Scientist: The target is a DUF86 domain-containing protein from Hyphomicrobiales: MMRRNPLVAVFDIETAIAGIVESTKDKTFAAFHSDWLLRHGVQRGIEIISEAARRLPPEVLAFHPDIPWPKIRAVGNILRHEYQSVSDEIIWSVVQNDLPELRRVMAEIRVRLEAGLE

The starting minibinder is: SPARRRRGRTLFDALAAVSYALDQRQERGISGPDTRELEEIKRDAFRMMENGASDEATERLAERADAALERVQ

Predicted structure:
Amino acid sequence: MMRRNPLVAVFDIETAIAGIVESTKDKTFAAFHSDWLLRHGVQRGIEIISEAARRLPPEVLAFHPDIPWPKIRAVGNILRHEYQSVSDEIIWSVVQNDLPELRRVMAEIRVRLEAGLE
Amino acid sequence: SPARRRRGRTLFDALAAVSYALDQRQERGISGPDTRELEEIKRDAFRMMENGASDEATERLAERADAALERVQ
């Protein structure tokens, strides 16, 4: 294949979401807030998701036009450059409220892309 | 508090949308008053997230962001 395969970006997003979800499973916000390593690991995972989303081509994003792809693609740079201004509560909200929906959507995208390769 | 968390999330969502628009305009070399307005909204959103903001100020910033984004899209 001469083109980059969007399944690589999908794999990267799914892998990062899975790592974050497993690492935060059954934790309270207080446990997250007090765990320096977990916070930085989650931040890096979200940056990976954001950067990988920038590699998804427009035709793939069009499968789910209801998803705020511009926001997802922007969040990594916010965290890299402005981390001190983003509270742990906001990062926790992304993990608890946004990542589960994105995980479902990425699985649907993966299935459609795999079916198109058949 | 629930209200403070809601206001913080509203500001963050506005910040993310404006930051994306600014990234796109930078890639295209676009400047001018619309770009400056988006930059001001970004700065105001960060300041409000750091210092706190009323419900009214938060909604006003979100509306300002929506209007600015509509002008450039």
């Amino acid at each position: 294949m001469m083109r980059r395969n969007p399944l690589v970006a999908v794999f990267d997003i799914e892998t990062a979401i899975a790592g974050i979800v497993e690492s935060t499973k059954d934790k309270t916000f207080a446990a997250f807030h007090s765990d320096w390593l977990l916070r930085h690991g989650v931040q890096r995972g979200i940056e990976i998701i954001s950067e990988a989303a920038r590699r998804l081509p427009p035709e793939v994003l069009a499968f789910h036009p209801d998803i705020p792809w511009p926001k997802i693609r922007a969040v990594g740079n916010i965290l890299r450059h402005e981390y001190q201004s983003v509270s742990d509560e906001i990062i926790w909200s992304v993990v608890q409220n946004d990542l589960p929906e994105l995980r479902r959507v990425m699985a649907e995208i993966r299935v459609r892309l795999e079916a198109g390769l058949e | 508090s629930p209200a403070r968390r809601r206001r913080g999330r509203t500001l963050f969502d506005a910040l993310a949308a404006v930051s994306y628009a600014l990234d796109q305009r930078q890639e295209r070399g676009i400047s001018g008053p619309d770009t400056r307005e988006l930059e001001e909204i970004k700065r105001d959103a960060f300041r409000m997230m750091e210092n706190g903001a009323s419900d009214e100020a938060t909604e006003r910033l979100a509306e300002r962001a929506d209007a600015a984004l509509e002008r450039v899209q």

Colleague: All structures and binding changes here are computed predictions, not measurements.

Scientist: Is the binder's E50R variant predicted to bind the target more strongly?

Colleague: No, it appears comparable. R50, on helix 2, forms a hydrogen bond to target S85, but the starting design's placement is too uncertain to compare contacts. The start remains the incumbent, the best design so far.

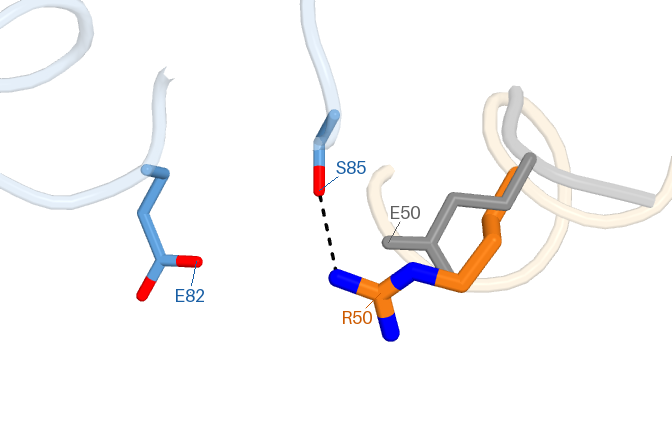
E50R near target E82 and S85, with the old side chain gray, the new one orange and target residues blue. Here and below, any dashes link polar atoms that lie close in one sampled model; the description keeps to bonds found in a majority of the models.

Scientist: Would R9W strengthen the binder's grip?

Colleague: No, the predicted grip weakens, so R9 stays. A bulky aromatic ring replaces a positive charge on helix 1, but neither version docks reliably enough for contacts to explain the loss.

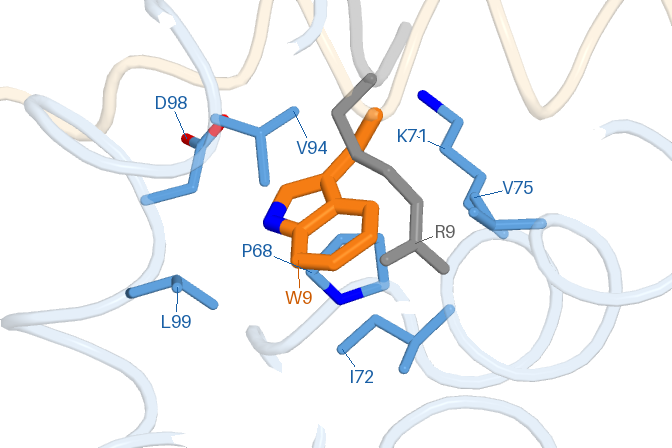
R9W, with the old binder laid onto the new pose, near target K71, V75, V94 and D98.

Scientist: After R9D/S19R, how well does it bind?

Colleague: Probably less well, by prediction, and the pair is dropped. Helix 1 has one charge reversed and a small serine enlarged to arginine. The placement is still uncertain, and neither replacement can be blamed alone.

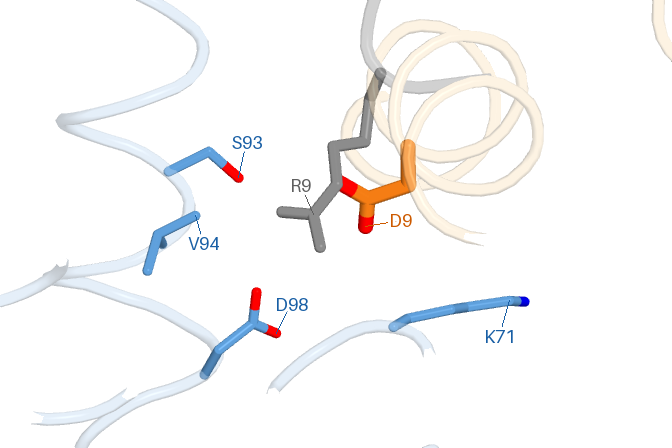
R9D near target K71, S93, V94 and D98.

Scientist: True or false: F46Y would cost the binder some binding.

Colleague: False; predicted binding stays about the same. The replacement adds a hydroxyl to a ring on helix 2, with no dependable pose to show what either ring touches. The incumbent keeps F46.

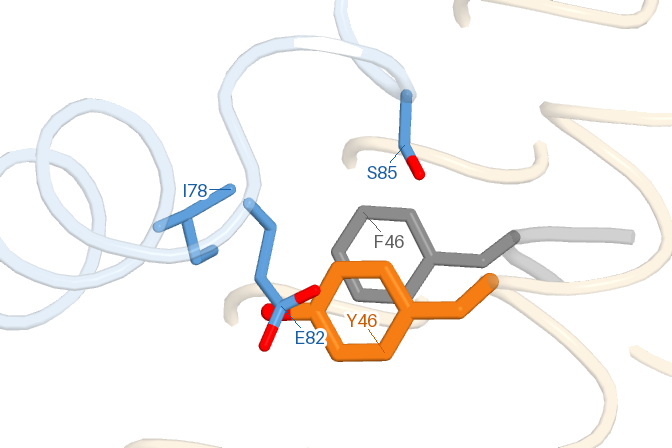
F46Y near target I78, E82 and S85.

Scientist: Is binding worse or better with D23E?

Colleague: Better, in the prediction. The previously uncertain pose is now well defined, with E23 on helix 1 making a salt bridge to target R54 and a hydrogen bond to target N77. Glutamate keeps the negative charge but is one carbon longer, which may let it reach both partners. This becomes the incumbent.

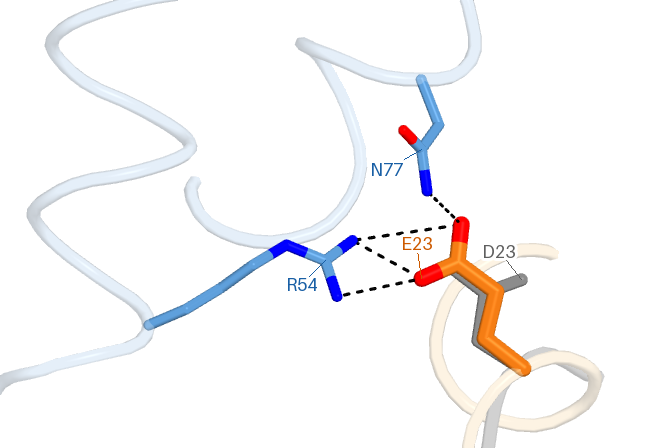
D23E near target R54 and N77.

Scientist: Would Y20W leave it binding any differently from the incumbent?

Colleague: Yes, it is predicted to bind far more strongly. Y20 on helix 1 rests against target P70 and R73, while W20 also reaches target R54 and A74. The larger ring system plausibly covers more of this patch, where even the arginines offer nonpolar stems. Binder E50 also settles against target S85. W20 is carried forward.

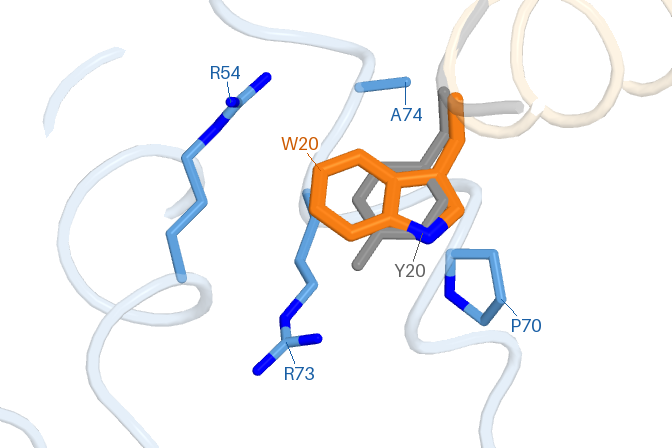
Y20W near target R54, P70, R73 and A74.

Scientist: Is the E50Y variant predicted to bind more strongly?

Colleague: No, it appears to bind far more weakly. E50 lies against target S85 and hydrogen-bonds to it, whereas with Y50 the binder has no reliable placement. A rigid ring may fit here less well than a flexible polar chain. E50 stays.

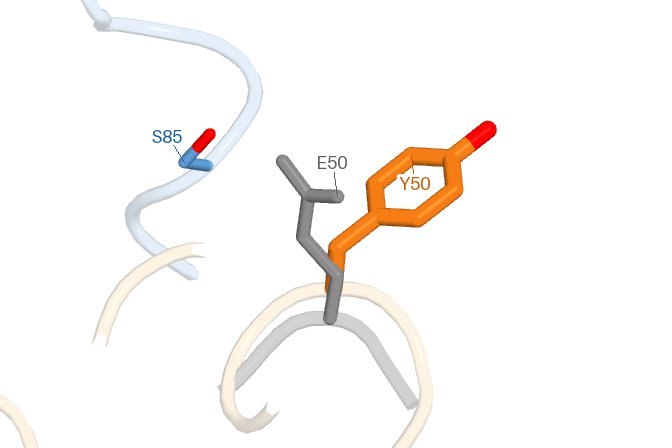
E50Y near target S85.

Scientist: Would F46L strengthen the grip?

Colleague: Yes, it strengthens predicted binding. F46 contacts target E82 and S85, and the smaller L46 touches only E82. On helix 1, D13 gains a salt bridge with target K71, although binder A17 loses contact with that lysine and binder R9 comes near its like charge. Leucine may let the whole binder sit more favorably. This is the new incumbent.

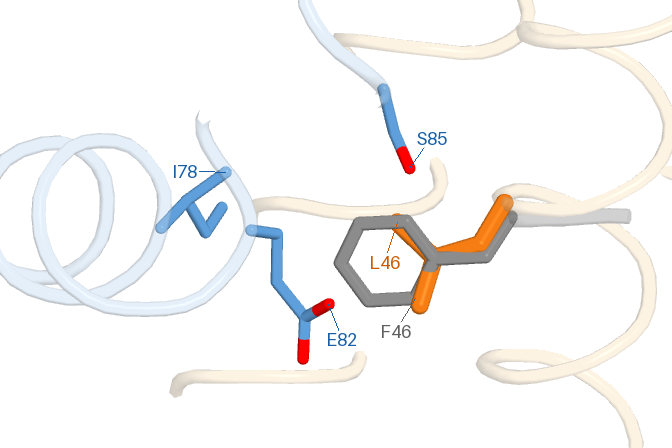
F46L near target I78, E82 and S85.

Scientist: After L46D, how well does it bind?

Colleague: Far less well, the prediction says. D46 gains a hydrogen bond to target S85, but puts a negative charge beside target E82, where leucine offers a neutral surface. Repulsion probably outweighs the new bond, and L46 is kept.

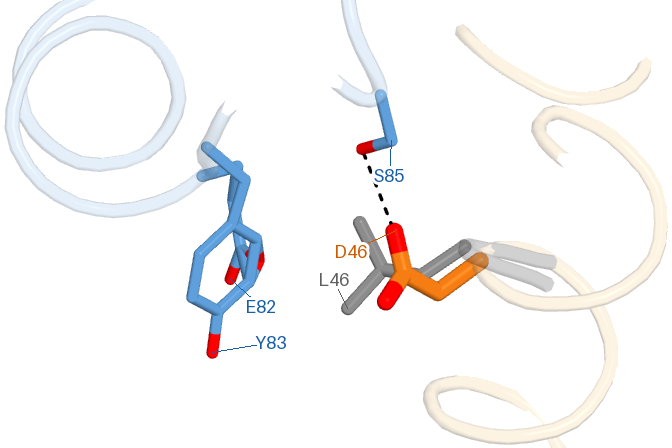
L46D near target E82, Y83 and S85.

Scientist: True or false: F12L would cost some binding.

Colleague: True, some predicted binding is lost. F12 on helix 1 nestles against target V75, V86 and I90, while L12 meets target I78 and I90. Binder R5 gains contact with target S93, and binder S19 loses target I78. Leucine seems too small to span this hydrophobic patch, so F12 stays.

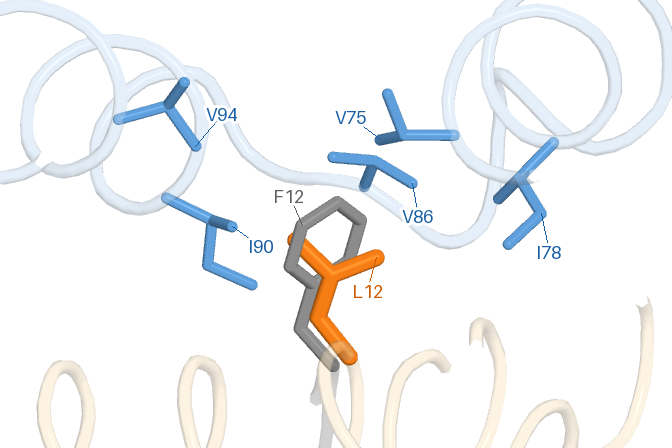
F12L near target V75, I78, V86 and I90.

Scientist: Is binding worse or better with R5L/E50R?

Colleague: Better, as modelled, and both join the incumbent. R5 on helix 1 has no steady partner, whereas L5 lies against target E89 and I90. R50 keeps the contact and hydrogen bond that E50 makes with target S85. The new nonpolar packing is a plausible cause, but R5L never appears alone, and E50R alone appears only on the starting design, so the credit goes to the pair.

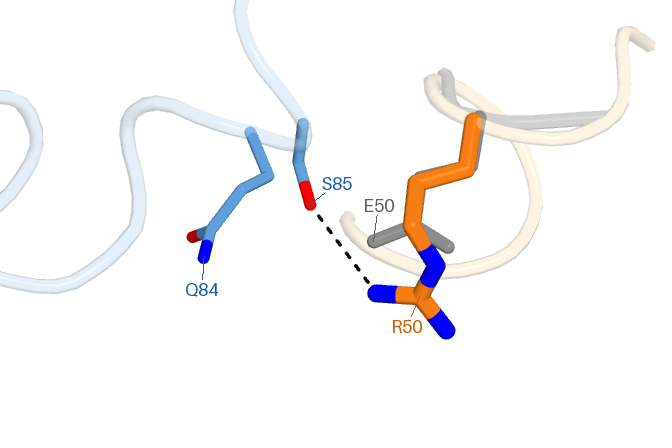
E50R near target Q84 and S85.

Scientist: Would T10I leave it binding any differently?

Colleague: No, essentially no differently, by prediction. Neither threonine nor isoleucine at this helix 1 position keeps in touch with the target, so the added hydrophobic surface presumably has nothing to cover. The incumbent retains T10.

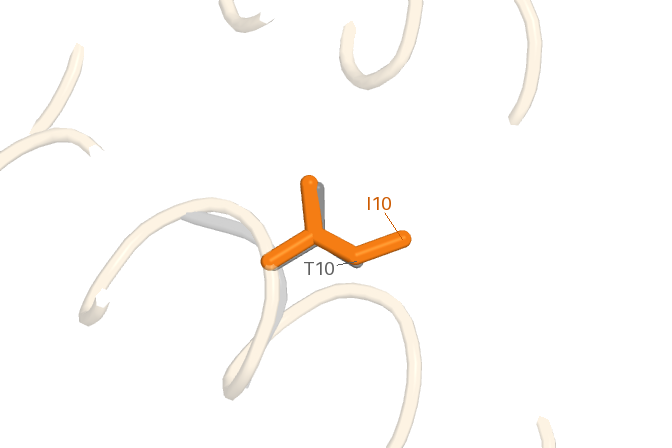
T10I, with no target residue close enough to be drawn.

Scientist: Is the E23D/R50L variant predicted to bind more strongly?

Colleague: No, it appears to bind more weakly. D23 keeps the salt bridge to target R54 but loses the hydrogen bond to target N77. L50 gives up the bond to target S85 and only grazes that serine and neighboring Q84. Target K71 regains binder A17 and is no longer near binder R9, but loses its bridge to binder D13. The result fits the earlier advantage of E23, though leucine's share is unknown. Neither replacement is kept.

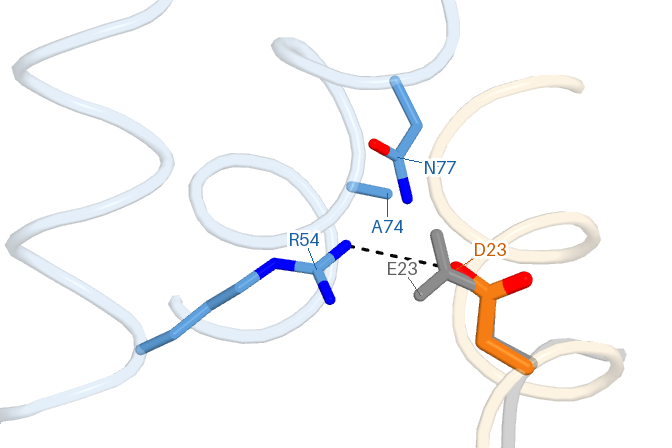
E23D near target R54, A74 and N77.

Scientist: Would L46Q/M49Q strengthen the grip?

Colleague: No, it greatly weakens the predicted grip. Q46 trades packing against target E82 for a hydrogen bond. M49, also on helix 2, touches target S85 and V86; Q49 stays against that serine and bonds to its backbone, but loses the valine. Binder K42 gains a salt bridge with target E82, while binder R50 loses its hold on target S85. The new polar links apparently cannot repay the lost packing, though this step cannot separate the two replacements. The incumbent stands.

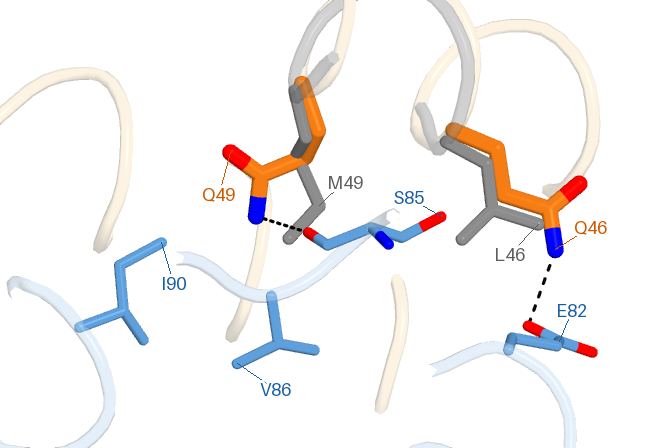
L46Q/M49Q near target E82, S85, V86 and I90.

Scientist: After S19A/W20Y, how well does it bind?

Colleague: It is expected to bind less well. S19 sits against target I78, which A19 scarcely reaches. Y20 keeps target P70 and R73 and adds a hydrogen bond to the latter, but lacks tryptophan's contacts with target R54 and A74. That agrees with the earlier Y20W step and leaves the effect of S19A unresolved. S19 and W20 stay.

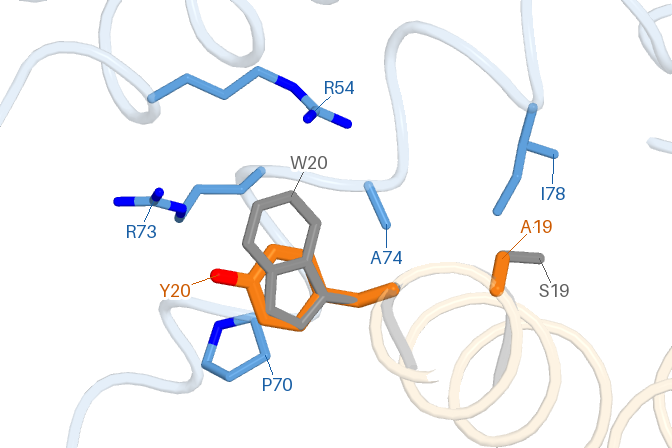
S19A/W20Y near target R54, P70, R73, A74 and I78.

Scientist: True or false: L5R/L46H would cost some binding.

Colleague: True, and the predicted loss is large. R5 only brushes target E89, where L5 meets both that residue and target I90. H46 keeps target E82 and adds contact and a hydrogen bond with target S85. Losing hydrophobic packing or burying a polar ring could each be costly, and both replacements are dropped.

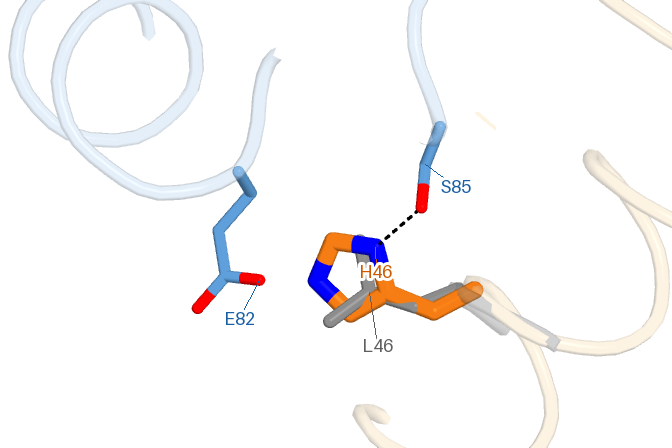
L46H near target E82 and S85.

Scientist: Which design is best overall?

Colleague: The incumbent, carrying R5L/Y20W/D23E/F46L/E50R. It has a confidently modelled interface and is predicted to bind far better than the start. Its sequence is: SPARLRRGRTLFDALAAVSWALEQRQERGISGPDTRELEEIKRDALRMMRNGASDEATERLAERADAALERVQ

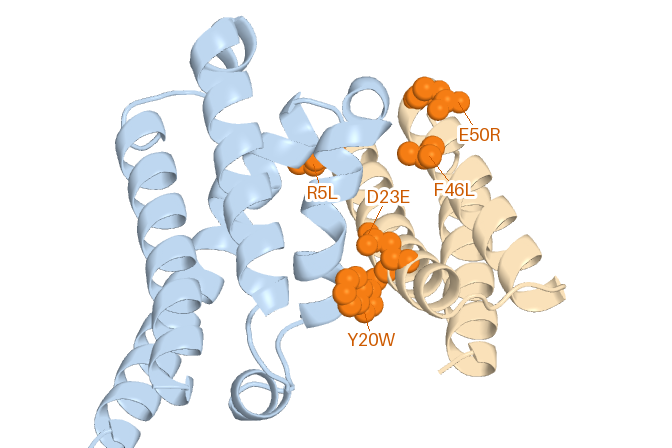
The final complex, with the target pale blue, the binder pale orange and side chains that differ from the start as orange spheres.

Scientist: What does this target want from a binder?

Colleague: On helix 1, the predictions favor two large aromatics: W20 over target R54, P70, R73 and A74, and F12 against target V75, V86 and I90. They also favor E23, an acid long enough to reach both target R54 and N77. Binder L5 extends the packing to target E89 and I90, while binder R9 and D13 form salt bridges with target D98 and K71 respectively.

On helix 2, they favor a compact, nonpolar L46 beside target E82. The best design also has M49 against target S85 and V86, and a long polar side chain at position 50 that can bond to that serine.

They argue against an acid at binder position 46, tyrosine at 50, tryptophan at 9 and smaller side chains at 12, 20 or 23. Variants that trade the nonpolar residues at 5, 46 or 49 for polar ones fare poorly even when they gain hydrogen bonds, so the predictions favor keeping that packing intact.